Variants of a helical minibinder against a RelE/ParE family toxin

The starting design was an 87-residue minibinder that laid two helices against a type II toxin-antitoxin system RelE/ParE family toxin from Sphingomonadales. The structures and binding effects described here, however reasonable they look, were all computed and never measured.

Target sequence: MKTYRIVWRSRAEAQLLALYDWIADQADPQTAFAYTSAIEAHTAKLTTFPERGTPRDDIASGVRTVPYRRRTIIAYRVLESEVEVLSLVHGGQTFASMFDD

Starting design: YKEELKRLYRQLKRETAEARQRYKAALAAAERRHPGDEERSQPAVRAARAKWHADLREIIEDSENDANEVLIRNGLPPKFKPHRRRR

Folding the sequences together gives this model.
């Protein structure tokens, strides 16, 4: 069984932190930590069978998505030995932000 | 006891905000070490996030233990799972 290393790009890292901040402010730090930790755990499952995510070549070539719960979408690309986490979309955010800068 | 719980919550917010700032500083240091090179920064970024998560877990678990003690001292059942203390 082939395994992949999970690599978080800077944009996705910033989005995870922003999500933590938003939840901590709207609810509490415990809820924020639990939710973002669960996203990381869910993303870690992509170490095997990362091609199970929905192809989204409409966003960019080779991009796939998997949902977490009903509110968060994880966008990633499968490389030779890595899964590259490109972006997190939560609530009303759009994938267009993946192309800013 | 309600004032005690409010003080514990404010302490939790302060301590997690401080851990958040340490994490931001570590990210900035990783970027300065390899400007514009995300691949070379990955080990440092990954380590910084692991440290941040370890800090948050410790802060949150200690806060939950303290909150349970306040509740029990006042004749109420604990609300959180007991955690091992680390000091």
């Amino acid at each position: 069984m082939k395994t992949y290393r999970i690599v978080w790009r800077s944009r996705a890292e910033a989005q995870l932190l922003a999500l933590y901040d938003w939840i901590a402010d709207q609810a509490d730090p415990q809820t924020a930590f639990a939710y973002t930790s669960a996203i990381e755990a869910h993303t870690a499952k992509l170490t095997t069978f990362p091609e199970r995510g929905t192809p989204r070549d409409d966003i960019a070539s080779g991009v796939r998505t998997v949902p977490y719960r009903r509110r968060t979408i994880i966008a990633y690309r499968v490389l030779e030995s890595e899964v590259e986490v490109l972006s997190l979309v939560h609530g009303g955010q759009t994938f267009a932000s993946m192309f800013d800068d | 006891y309600k004032e005690e719980l409010k003080r514990l919550y404010r302490q939790l917010k302060r301590e997690t905000a401080e851990a958040r700032q340490r994490y931001k500083a570590a990210l900035a240091a990783a970027e300065r070490r390899h400007p514009g090179d995300e691949e070379r920064s990955q080990p440092a970024v990954r380590a910084a996030r692991a440290k941040w998560h370890a800090d948050l877990r410790e802060i949150i678990e200690d806060s939950e233990n303290d909150a349970n003690e306040v509740l029990i001292r006042n004749g109420l059942p604990p609300k959180f799972k007991p955690h091992r203390r680390r000091r």

Along the binder's first helix, Tyr9, Leu12, Lys13 and Thr16 gathered around target Pro29, while Arg20 paired with target Asp21 and Tyr23 reached target Glu13 and Leu17. The second helix began with polar contacts, Glu38, Glu39 and Gln42 meeting the target stretch from Val7 to Ser10. In its middle, Arg49 bridged target Glu13 and Glu40. Farther along, Trp52, His53, Leu56, Arg57 and Ile60 covered a largely hydrophobic surface built around target Leu17, Tyr20 and Phe33. Each mutant was made from the best design so far and compared with it.

The first mutant, R49Y, replaced the arginine that lay against target Trp8 and formed salt bridges with Glu13 and Glu40. Predicted affinity was about the same, and the change was not kept. The tyrosine rested on target Leu16 and Glu40, and binder His53 lost its hydrogen bond to that glutamate. Meanwhile binder Arg46 left the vicinity of target Arg5 and took over the Trp8 contact and both salt bridges, which probably made up for the missing arginine.

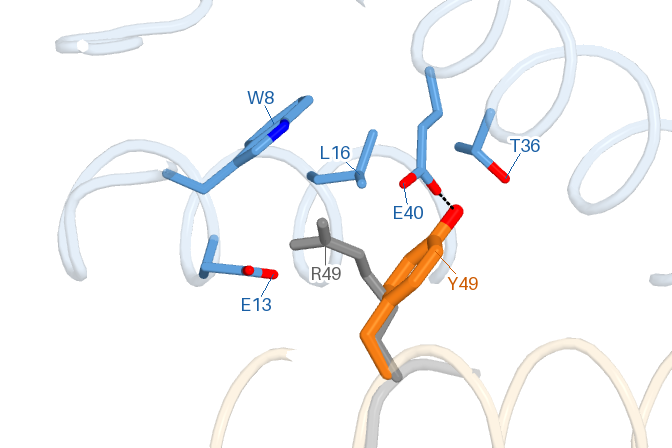
R49Y beside target Trp8, Glu13, Leu16, Thr36 and Glu40, with the old side chain gray, the new one orange and target residues blue. Only one of the repeated predictions is pictured each time, with dashes for its possible hydrogen bonds; the text follows the consensus of the predictions, so the two can differ.

E39Q neutralized a binder glutamate that paired with target Arg9 but also sat near the like charge of target Glu82. The calculation had no real preference, so the glutamate stayed. Gln39 gave up the salt bridge and hydrogen-bonded to Glu82. An attraction and a repulsion had been removed together, and the effects may have roughly cancelled.

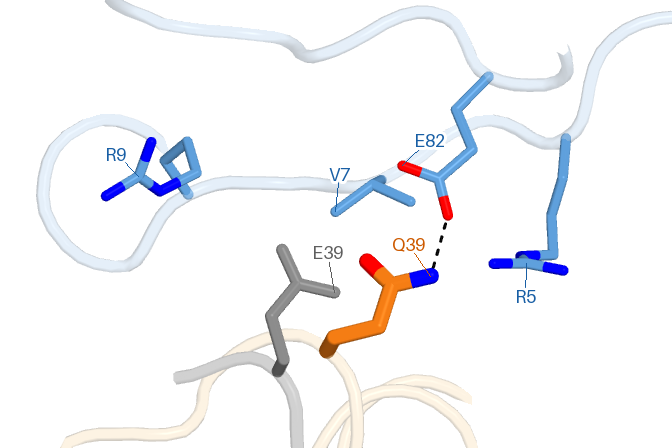
E39Q with target Arg5, Val7, Arg9 and Glu82.

T16N altered the first-helix threonine that sat against target Pro29. Predicted affinity fell sharply. The mutant could not be placed reliably on the target, so there were no new contacts to interpret. Asparagine is more polar than threonine and lacks its methyl group, and it may be a poor partner for the nonpolar proline ring.

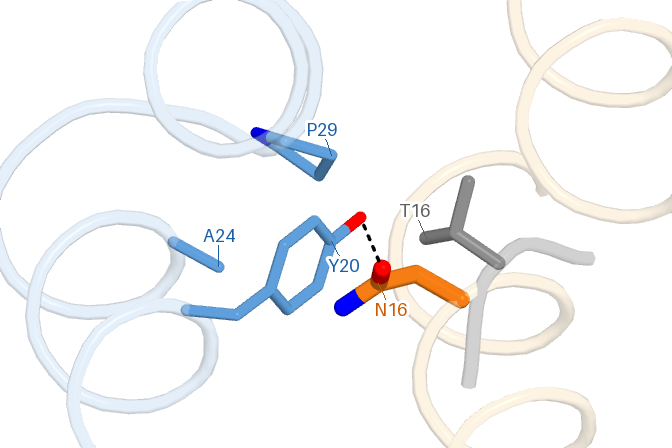
T16N near target Tyr20, Ala24 and Pro29.

E38R reversed a charge near the start of the second helix, where the glutamate formed a salt bridge with target Arg9 and hydrogen bonds to both the backbone and side chain of Ser10. This mutant came out behind in the prediction. Arg38 found a salt bridge with target Glu84, but it lost the serine contacts and brought a positive charge next to Arg9. One new ion pair apparently could not replace a carboxylate that satisfied several partners at once.

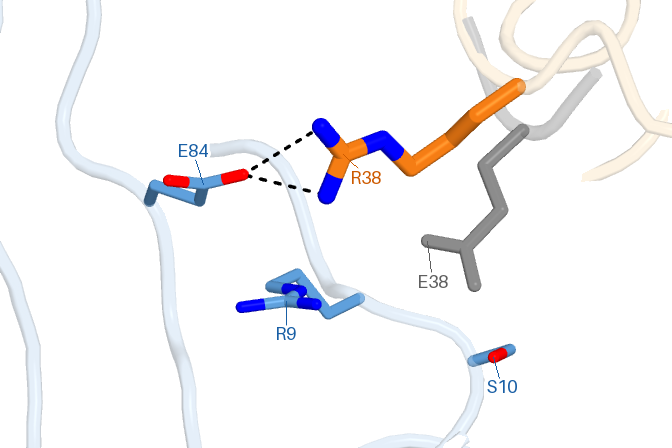
E38R with target Arg9, Ser10 and Glu84.

T16R put a long, charged side chain in place of the threonine on target Pro29. It was strongly disfavored by the calculation, and again no dependable model of the complex emerged. With asparagine and arginine both faring so badly, the likeliest reading is that this site suits a compact residue with some nonpolar surface and has little tolerance for larger polar groups.

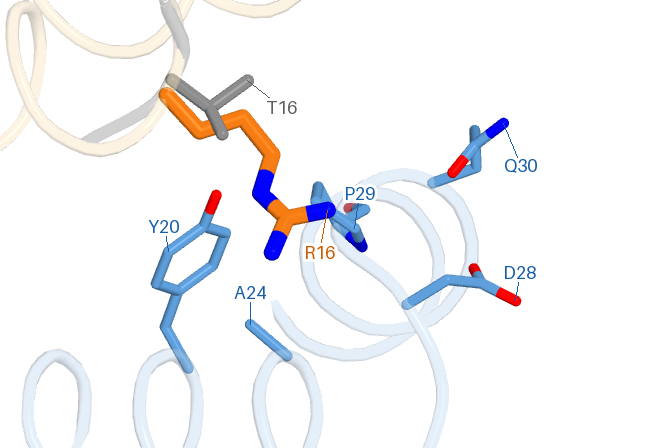
T16R laid onto the earlier design's pose, among target Tyr20, Ala24, Asp28, Pro29 and Gln30.

W52F shrank the binder aromatic that covered target Leu17 and Tyr20. Predicted affinity hardly moved, and tryptophan was retained. The phenylalanine only grazed Leu17, and binder Val45 also lost its contact with target Glu13. The contacts do not explain why less packing cost so little, though the result suggests that the full indole ring was not essential.

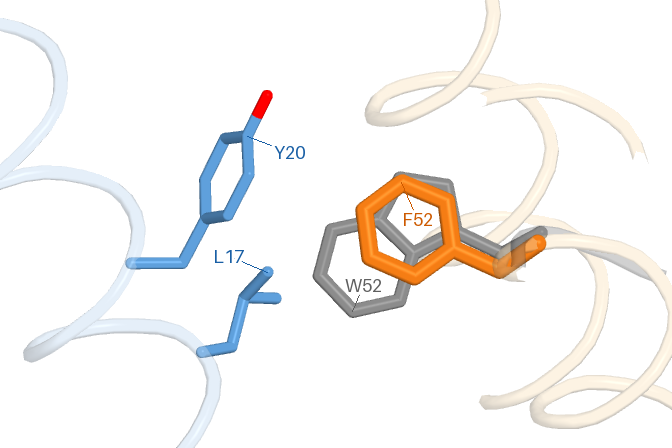
W52F opposite target Leu17 and Tyr20.

In Q42L, the residue changed was a glutamine that touched target Val7 and hydrogen-bonded to the backbone of Trp8. The mutant came out level in the prediction and was set aside. Leucine kept the Val7 contact but could not make the hydrogen bond. Either that bond was worth little in competition with water, or a more hydrophobic neighbor for the valine repaid its loss.

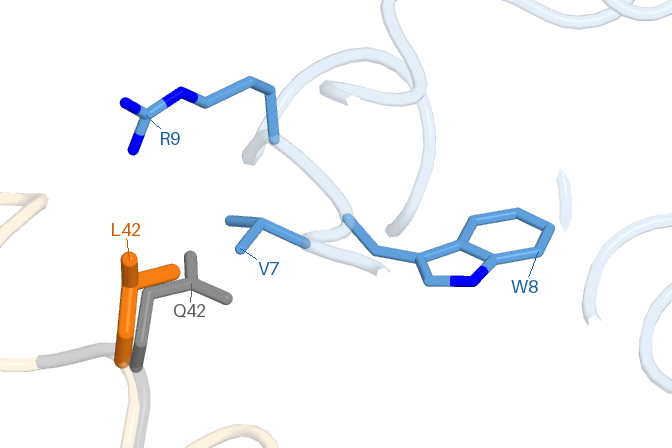
Q42L alongside target Val7, Trp8 and Arg9.

R49Q returned to the arginine between target Trp8, Glu13 and Glu40, this time with a shorter, neutral amide. Predicted affinity was much lower. Glutamine made only glancing contact with those three residues, both salt bridges were gone, and binder Leu12 slipped off target Gln30. Binder Arg46 did not step in as it had with tyrosine. Together, the two mutants suggest that the target's pair of glutamates needs a positive partner, although more than one binder position can supply it.

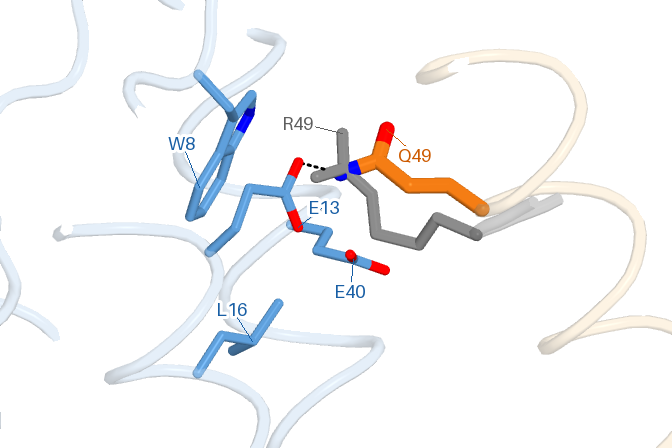
R49Q amid target Trp8, Glu13, Leu16 and Glu40.

K24V exchanged a first-helix lysine that only brushed target Leu17. Predicted affinity rose, and this mutant became the best design so far, so later mutants carried Val24. The valine was just as marginal a neighbor of Leu17, and the contacts therefore offer no clear explanation. A small nonpolar residue may simply sit more comfortably than a charged one at the rim of a hydrophobic patch.

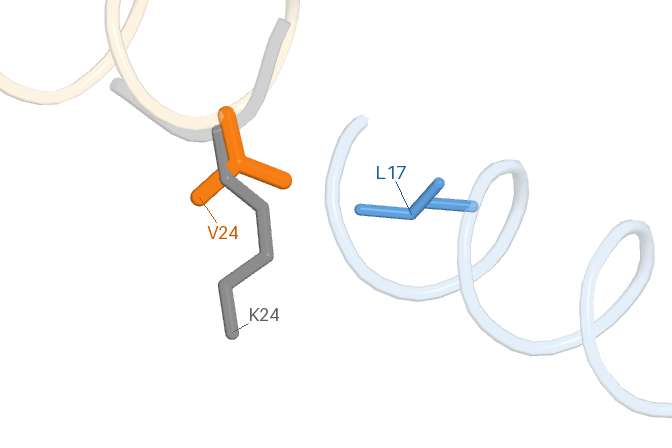
K24V near target Leu17.

K81R swapped one basic residue for another in the loop near the binder's C terminus, where the lysine had no lasting contact with the target. It left predicted affinity essentially unchanged and was not carried forward. The arginine found no steady partner either, as one might expect of a conservative change away from the interface.

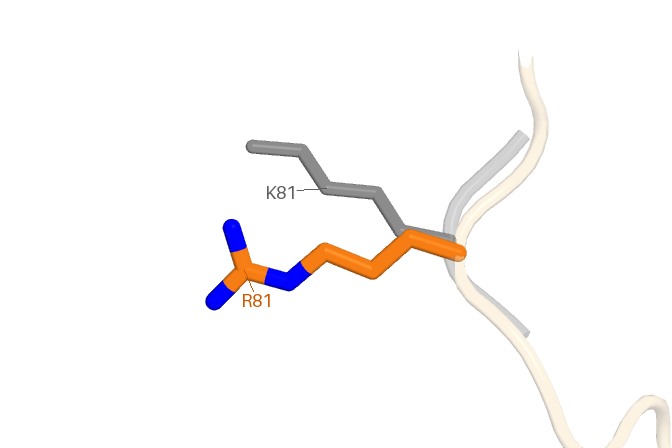
K81R, with no target residue close enough to be drawn.

E64I made a second-helix position hydrophobic where the glutamate had just reached target Gln30. The calculation rated it about equal to the K24V design, which remained in place. Isoleucine also only skimmed Gln30, so it presumably buried too little surface to matter. Trading a peripheral charge for a nonpolar group was evidently no general recipe.

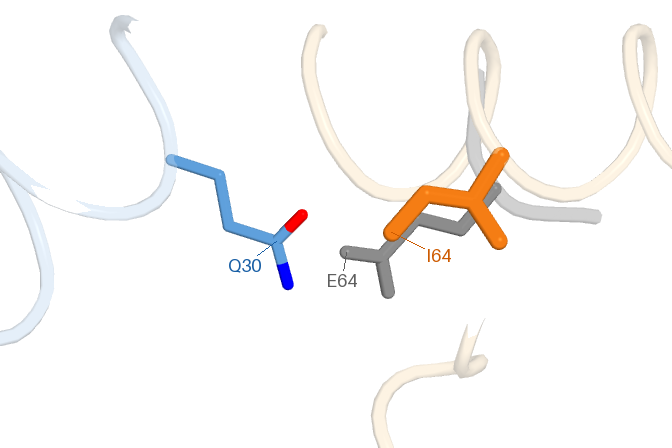
E64I beside target Gln30.

I60Y introduced an aromatic ring where the isoleucine nestled against target Gln30 and Phe33. The mutant finished far behind in the prediction, without a trustworthy bound arrangement. Crowding is a plausible cause, since a long, rigid tyrosine in a space fitted to isoleucine could hold the binder's helix away from the target's.

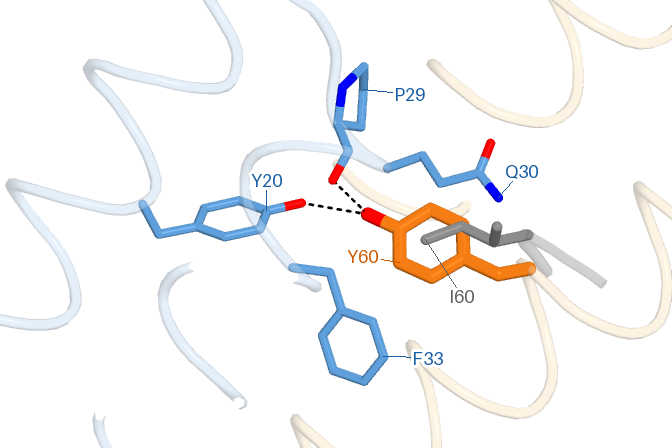
I60Y with target Tyr20, Pro29, Gln30 and Phe33.

P82H replaced a proline in the binder's terminal loop that made no consistent contact with the target. There was no appreciable shift in predicted affinity, and proline stayed. Histidine likewise failed to engage the target, and any extra freedom it gave the backbone seemed to matter little to the interface.

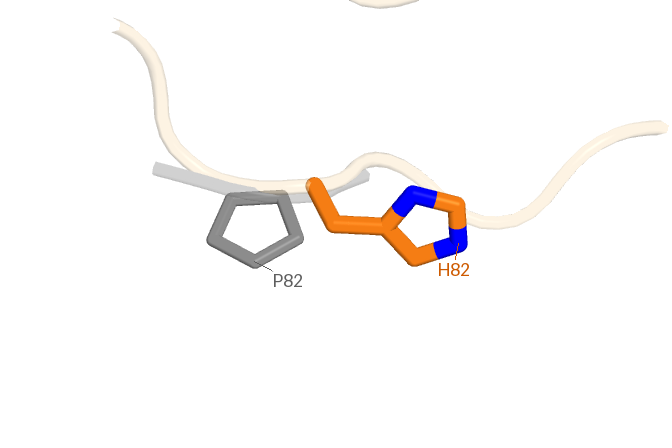
P82H, with no target residue near enough to show.

H53K changed the second-helix histidine that lay on target Phe33 and Glu40 and hydrogen-bonded to the latter. Predicted affinity was much higher, and Lys53 joined Val24 in the best design so far. The lysine preserved the packing on both residues, formed a salt bridge with Glu40, and added hydrogen bonds to target Thr36 and Ser37. Lysine probably suits this mixed surface because its methylene chain can lie along the phenyl ring while its charged tip reaches the carboxylate and nearby polar groups. Histidine is shorter and usually neutral.

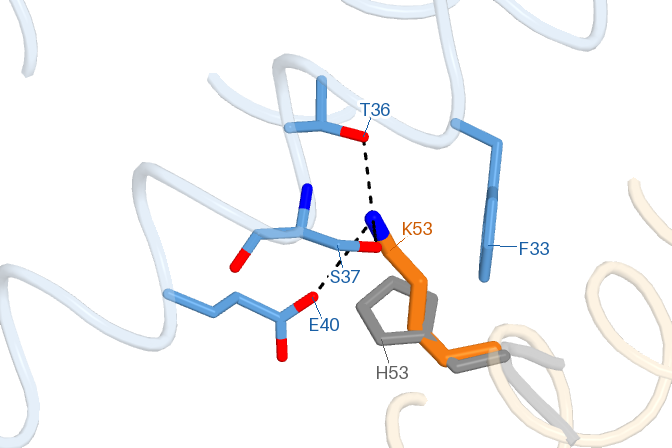
H53K against target Phe33, Thr36, Ser37 and Glu40.

R46A trimmed away the binder arginine that sat close to the like charge of target Arg5. Against the K24V/H53K design, the prediction was a draw, and the change was dropped. Alanine had no steady contact with the target. The repulsion it removed was probably weak, and with binder Arg49 present, Arg46 was apparently not needed as a substitute at the glutamates.

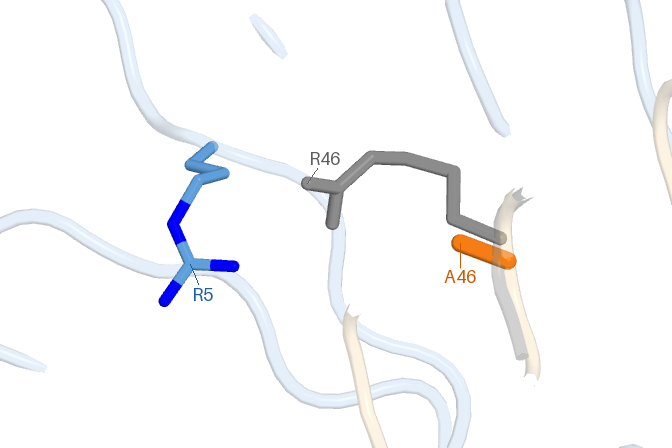
R46A next to target Arg5.

V45R placed a long basic side chain where a valine had rested against target Glu13. It was favored by the calculation and was kept. Arg45 formed a salt bridge with Glu13, packed against that residue and target Ser10, and hydrogen-bonded to the backbone of target Trp8. In exchange, binder Tyr23 lost its hydrogen bond to Glu13, binder Glu39 lost its salt bridge to target Arg9, and binder Arg49 no longer packed against Glu13, though their salt bridge survived. The added charge pairing and backbone bond seem to have outweighed those losses.

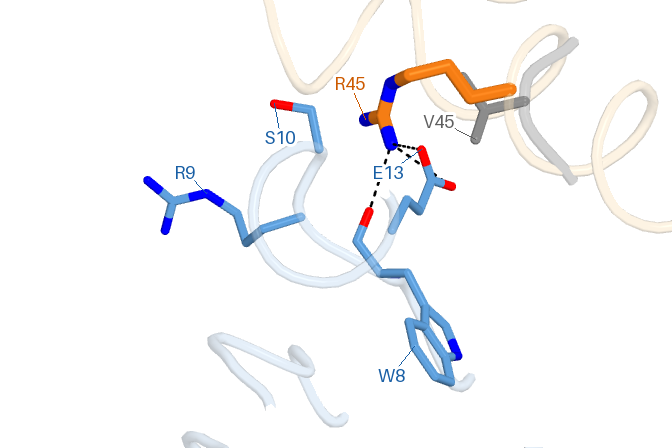
V45R with target Trp8, Arg9, Ser10 and Glu13.

The best design overall was K24V/V45R/H53K, which had a confidently modelled interface and far higher predicted affinity than the starting design.

Final design: YKEELKRLYRQLKRETAEARQRYVAALAAAERRHPGDEERSQPARRAARAKWKADLREIIEDSENDANEVLIRNGLPPKFKPHRRRR

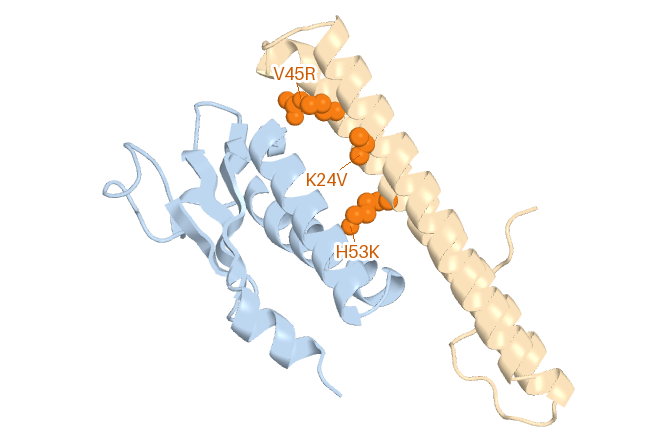
The whole final complex, with the target pale blue, the binder pale orange and the side chains changed by K24V/V45R/H53K as orange spheres.

For this target, the predictions favor a binder that brings positive charge to target Glu13 and Glu40 on long side chains that also pack or hydrogen-bond. Binder Arg45, Arg49 and Lys53 filled that role, and removing the charge at 49 was tolerated only when another arginine took its place. Charge has to be matched locally, because beside target Arg9 and Ser10 the calculation preferred glutamate to arginine at binder position 38. Binder Arg20 on target Asp21 and binder Leu56 on target Tyr20 and Phe33 persisted in the final interface, but neither was varied.

Around target Pro29, Gln30 and Phe33, the predictions favor compact, branched side chains, namely threonine at binder position 16 and isoleucine at 60. They also prefer valine to lysine at 24, accept either tryptophan or phenylalanine at 52, and were indifferent to the changes tried at 39, 42, 46, 64 and in the terminal loop. The things to avoid, by these calculations, are larger polar residues at 16, a bulky ring at 60, a positive charge at 38, and any change that strips the target's two glutamates of a positive partner without supplying another.